# Reading a minibinder interface, swap by swap

The surface covered by this minibinder was largely helical, with exposed aromatic and aliphatic side chains flanked by acidic ones. It belonged to a DNA mimic protein DMP19 C-terminal domain-containing protein from Eubacteriales. All structures and binding effects here were predicted from modelled interfaces, and none was measured.

Target sequence: MENYAKPILENTKIPQNAVYGIYEVLIDKQSDNISLNEIERDVYLICNYEGEINNGGFDQFLFNGYNTNLFDGEFVKLTKEALLKIKANKNAEFIDSAMNIVGESKTGAETDEQAEQLSELDNLFYKYPEDLSQLQLNYIEEHIDLFIK

Starting binder, 65 residues: MRKRKVSFAEMVEAIVKVRKALEGDEEITDEQLERYKEAIDSVGLPDELMEGVKEDFEKVKKENQ

A model of the two together, with the target as the first chain:
């Protein structure tokens, strides 16, 4: 079995690009029905969180996260837990805020007020109060031996 | 009812799988290729990246014919 994270980290100097390269392997494993260990799952969930919000805001993140069977339907909960593990506490708070805004809805914002509140939360996320790429890189390096193909 | 949005993960999967098919490391069906194209088209990628991705898709489509 080969460690796929070590060569990526050695050959990719920009943290965002290194984490994305690892994410591509995780996506490929998921597509091939190869199980992710808990550490790999955490990185997968956080990369998905970041990508969802940058593409469609917390509205997209919640809608897709609540309407998947992946990880036994605990996608949103496990994403928050992963953020806490890498010490992205502000981002974990953003998830709580998004959930509070939509309440019982599992399809995201259902009113103009909820949509406006989610948009304001998106703007806070876009300020990047935490360097998610660096936090993920630190987490990957801490558990480097678990990134096996 | 509101339709499911194409996720960031689905877009990345499409890019990865098409790249692997071009490299000969994986075979993908015409049905899979169409699904991957839909995922990519639903996401607003920068023009530079989108042009390269579209070229890869057309090459795989031609190879399947």

The binder's first helix lay along the target's Tyr20, Tyr23 and Ile27, offering basic side chains to Glu24, Asp28 and Asp32. Its N-terminal loop reached the target's Asp59 and Phe63. Every swap was made in the binder, on the best design so far, called the current lead.

## Phenylalanine 8 to tyrosine

With this swap, the predicted verdict was essentially no change, and the starting design remained the lead. Both rings rested against the target's Tyr23, Gly51 and Glu52, with a backbone hydrogen bond to Glu52. The added hydroxyl found no new partner.

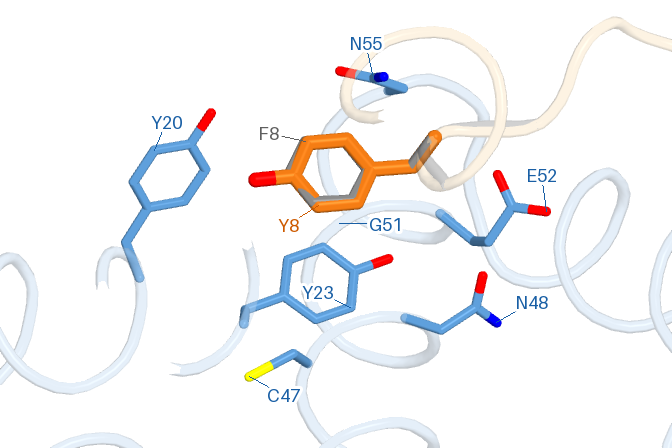
Phenylalanine 8 (gray) to tyrosine (orange), with target residues including Tyr23, Gly51 and Glu52 in blue. Only one of the repeated predictions is pictured each time, with dashes for its possible hydrogen bonds; only those that persist from model to model count as bonds in the text.

## Lysine 17 to glutamine

Modelling indicated improved binding, and this mutant became the lead. Lysine had formed salt bridges with the target's Asp28 and Asp32, whereas glutamine only grazed Ser31. The gain probably arose elsewhere: the binder's Lys20 picked up Asp32, its Glu26 no longer sat near those like-charged aspartates, and its Ser42 and Leu45 reached the target's Asn55 and Tyr20, respectively.

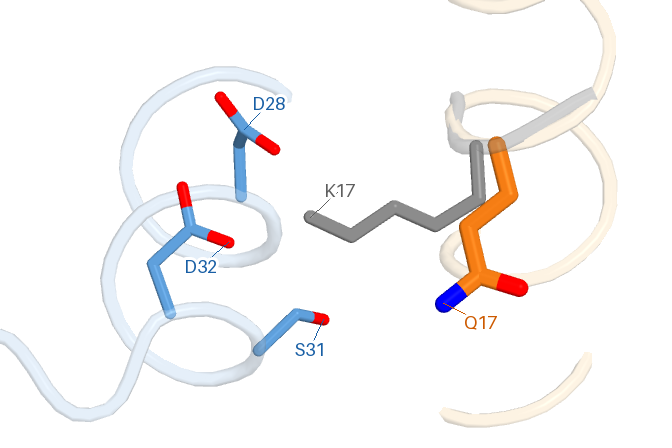
Lysine 17 to glutamine, beside the target's Asp28, Ser31 and Asp32.

## Arginine 2 to lysine

The modelled complex appeared more stable, so this swap was also kept. Lysine preserved the salt bridge to the target's Asp59, the packing against Phe63 and the hydrogen bond to the Thr107 backbone, and added one to the Ala109 backbone. The binder's Arg4 also engaged the target's Asn64. A compact charged tip may have suited this site's backbone oxygens better.

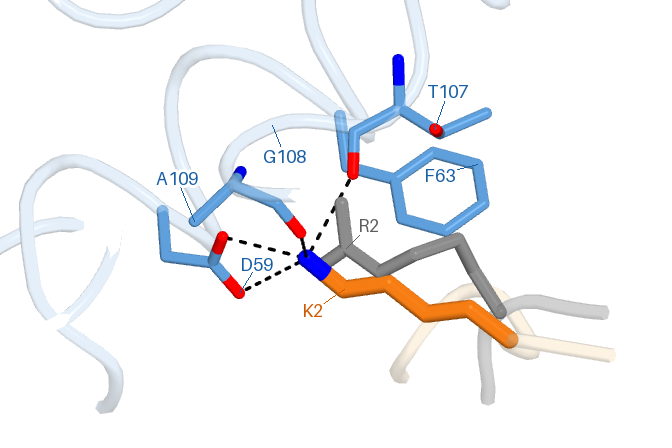
Arginine 2 to lysine, with the target's Asp59, Phe63, Thr107 and Ala109.

## Leucine 45 to aspartate

This mutant was predicted to bind far less readily than the current lead. Leucine, in a binder loop, had leaned on the target's Tyr20, but aspartate made no lasting contact. The binder's Leu49 also left the target's Asn17 and Tyr20. A short, charged side chain was probably a poor cover for an aromatic ring.

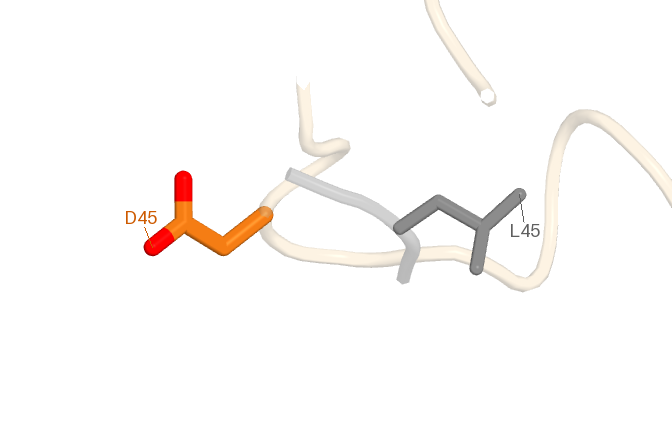
Leucine 45 to aspartate, with the old binder laid onto the new pose.

## Methionine 50 to phenylalanine

Introducing phenylalanine sharply lowered the computed affinity. Neither side chain, on the third helix, touched the target consistently, so direct contacts did not explain the loss. The rigid ring may have disturbed the binder's own packing, since its Val16, Ser42 and Leu45 each lost a target contact.

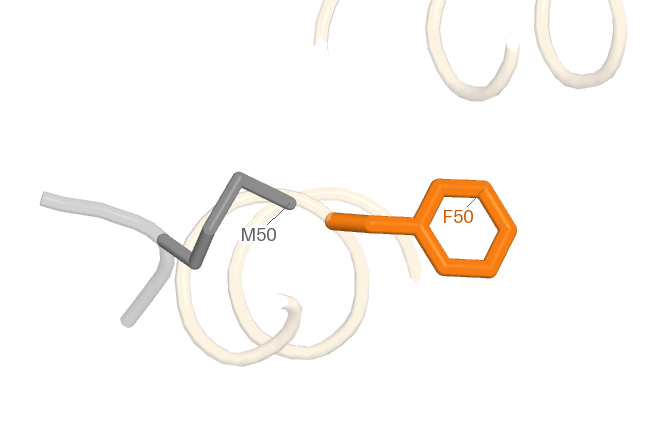
Methionine 50 to phenylalanine, with the old binder superimposed on the new pose.

## Valine 12 to proline

The predicted verdict was severe impairment. Valine had nestled among the target's Tyr20, Tyr23 and Ile27, and the mutant could not be placed reliably. Proline lacks the amide hydrogen that a helix needs, so it probably distorted the first helix.

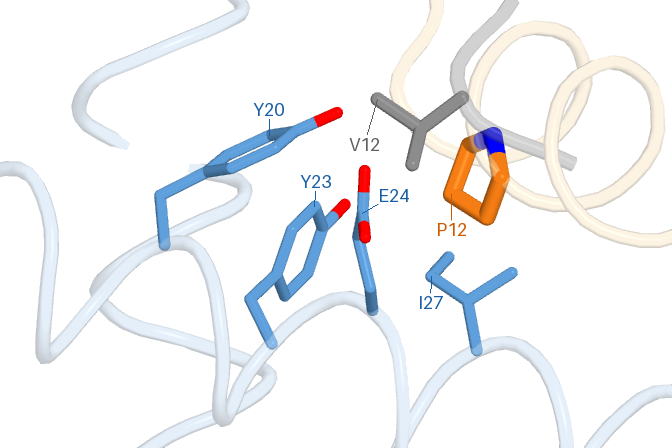
Valine 12 to proline, laid onto the earlier pose beside the target's Tyr20, Tyr23 and Ile27.

## Leucine 49 to phenylalanine

Modelling gave weaker binding. Leucine, on the third helix, had fitted against the target's Asn17 and Tyr20. Phenylalanine held neither, and the binder's Leu45 slipped off Tyr20 too. Shape apparently mattered as well as hydrophobicity.

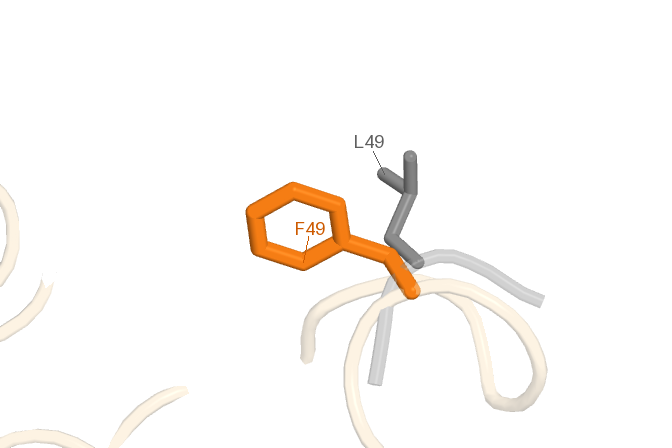
Leucine 49 to phenylalanine, with the old binder overlaid on the new pose.

## Glutamate 13 to proline

The computed complex appeared far less stable than the current lead's. Glutamate had lain against the target's Ile27 and hydrogen-bonded to Ser31. With proline, no trustworthy binding arrangement emerged, again suggesting damage to the first helix.

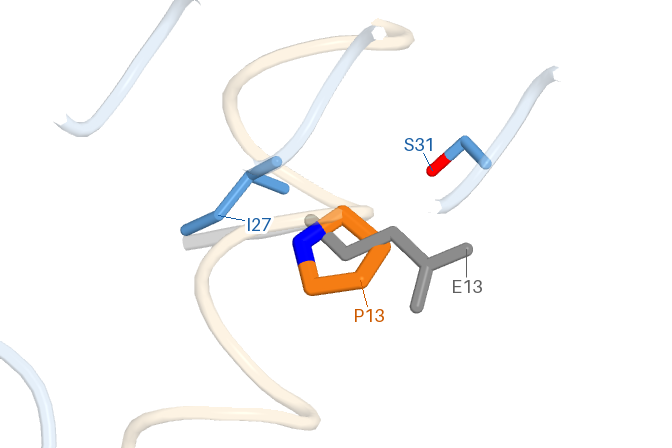
Glutamate 13 to proline, near the target's Ile27 and Ser31.

## Glutamate 48 to aspartate

This mutant was expected to bind about as readily as the lead, which stayed in place. Glutamate, on the third helix, had only brushed the target's Asn17. The shorter aspartate hydrogen-bonded to it, but an exposed bond competes with water and may have added little.

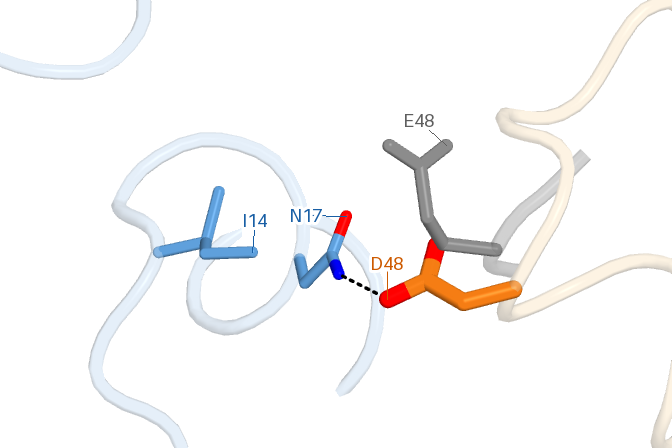
Glutamate 48 to aspartate, with the target's Ile14 and Asn17.

## Lysine 2 to methionine

Introducing methionine lowered the predicted affinity. The salt bridge to the target's Asp59 and the bonds to the Thr107 and Ala109 backbone vanished, leaving a glancing touch on Phe63. The binder's Arg4 and Lys5 also released the target's Asn64. Methionine resembles lysine in length, so the charged tip seemed to be what anchored the loop.

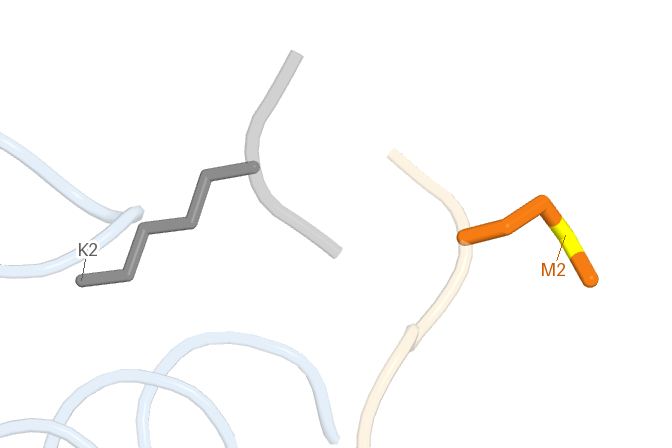
Lysine 2 to methionine, with the old binder laid onto the new pose.

## Phenylalanine 8 to methionine and leucine 45 to lysine

With both swaps, the predicted verdict was impairment. Methionine kept the target's Gly51 and Glu52 but lost Tyr23, while lysine traded packing on the target's Tyr20 for a hydrogen bond to its Tyr126. Uncovering either Tyr20 or Tyr23 could have been costly, and the two effects could not be separated.

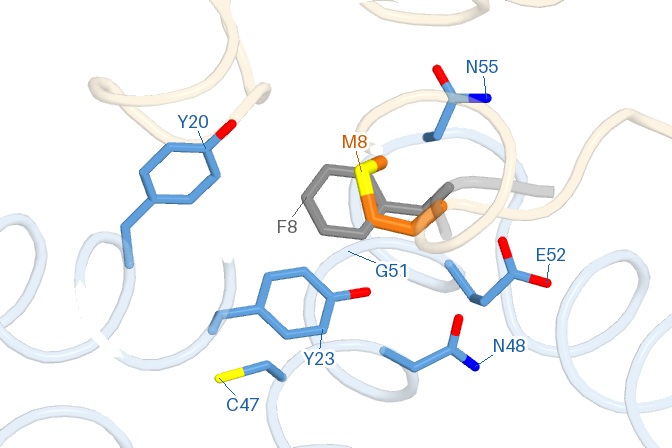
Phenylalanine 8 to methionine, among the target's Tyr23, Gly51 and Glu52.

## Leucine 49 to alanine

Modelling showed greatly impaired binding. Alanine lost leucine's hold on the target's Asn17 and Tyr20, and the binder's Ser42 and Leu45 lost their contacts as well. Taken with phenylalanine, this suggested a site suited to a medium-sized aliphatic side chain.

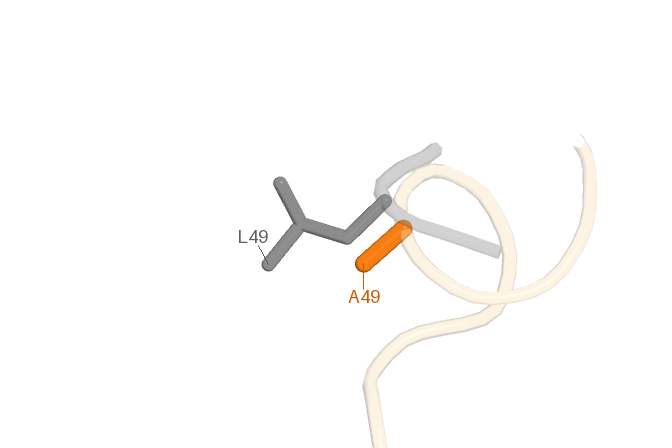
Leucine 49 to alanine, with the old binder superimposed on the new pose.

## Phenylalanine 8 to tyrosine and glycine 44 to valine

Carrying this pair, the modelled complex appeared more stable, and the mutant became the lead. Tyrosine kept phenylalanine's contacts. Glycine, in a loop, had no regular partner, whereas valine packed against the target's Asn55 and made a backbone hydrogen bond to it, replacing that of the binder's Ser42. The binder's Met11 also reached Asn55, and its Pro46 met the target's Gln16. Tyrosine alone had been neutral in the starting design, so valine was the likelier cause, though it was never tested alone.

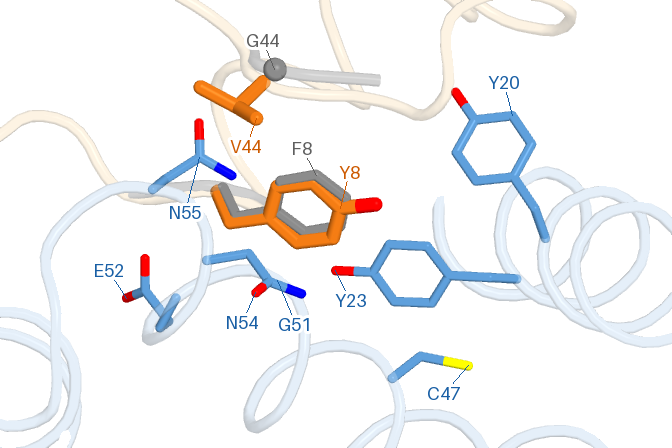
Phenylalanine 8 to tyrosine and glycine 44 to valine, with the target's Tyr23, Glu52 and Asn55.

## Glutamate 48 to proline

This mutant was predicted to associate far less readily. In the current lead, glutamate hydrogen-bonded to the target's Asn17, and proline made no stable contact. That bond had seemed worth little with aspartate, so strain in the third helix may better explain the loss.

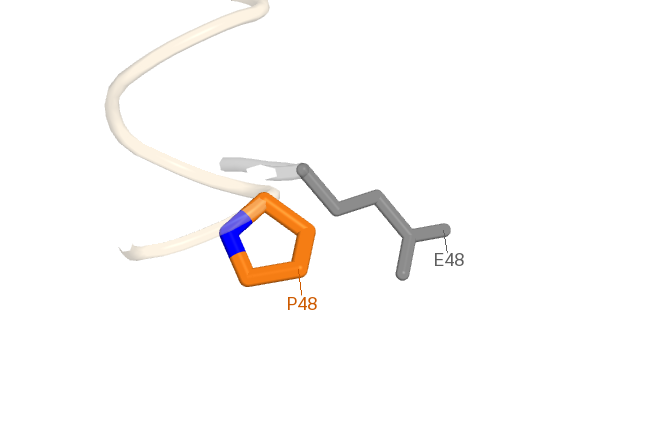
Glutamate 48 to proline, with the old binder overlaid on the new pose.

## Arginine 19 to leucine and lysine 20 to arginine

Introducing these swaps lowered the computed affinity. Leucine gave up the salt bridge to the target's Glu24 and scarcely reached it. Arginine at position 20 kept the bridges to the target's Asp28 and Asp32 and added a bond to the Asp28 backbone. The lost Glu24 pairing was a plausible cause, but neither swap was isolated, and the N-terminal loop also let go of the target's Asn64.

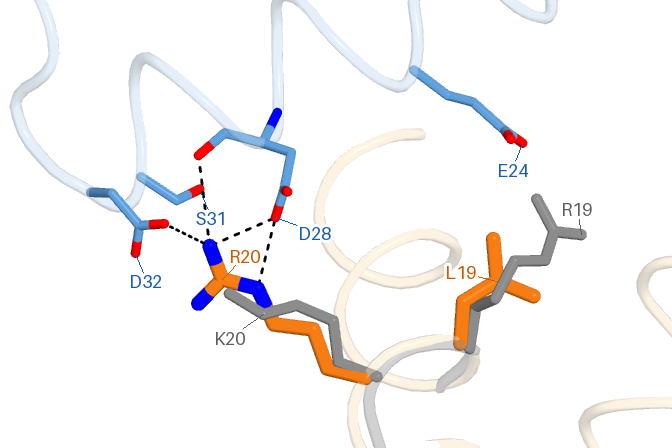
Arginine 19 to leucine and lysine 20 to arginine, facing the target's Glu24, Asp28 and Asp32.

## Lysine 2 to methionine and alanine 9 to leucine

The predicted verdict was a large impairment. Methionine lost all of lysine's contacts, and the binder's Arg4 and Lys5 loosened their grip. Leucine packed against the target's Ile27 and Tyr44, which alanine had only skimmed. Methionine had already been unfavorable alone and probably contributed, while leucine's own effect remained unknown.

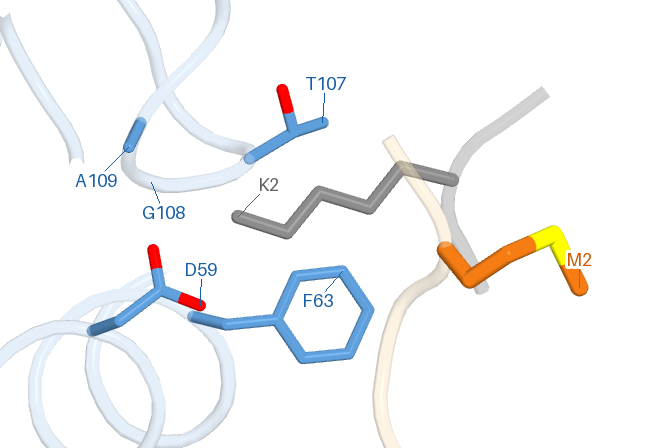
Lysine 2 to methionine, with the target's Asp59, Phe63, Thr107 and Ala109.

## What the predictions favored

The best design carried arginine 2 to lysine, phenylalanine 8 to tyrosine, lysine 17 to glutamine and glycine 44 to valine. It was predicted to bind far better than the start, with a confidently modelled interface.

Final binder: MKKRKVSYAEMVEAIVQVRKALEGDEEITDEQLERYKEAIDSVVLPDELMEGVKEDFEKVKKENQ

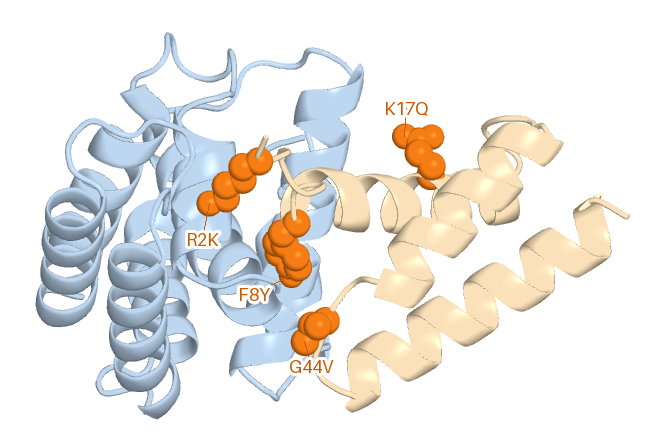
The final complex, with the target pale blue, the binder pale orange and the changed side chains as orange spheres.

The predictions favored a nonpolar cover for the target's Tyr20 and Tyr23: an aromatic ring at binder position 8, valine at 12, and leucines at 45 and 49. Valine at 44, against the target's Asn55, probably extended that cover.

Around it, they favored selectively placed positive charge. Binder Lys2 paired with the target's Asp59 and bonded to the nearby loop backbone, while binder Arg19 and Lys20 faced the target's Glu24, Asp28 and Asp32. At binder position 17, neutral glutamine was preferred to another lysine, and either acid served at 48.

The changes to avoid in the binder were proline at helical positions 12, 13 and 48, methionine at 2, charge at 45, a much larger or smaller side chain at 49, and phenylalanine at 50.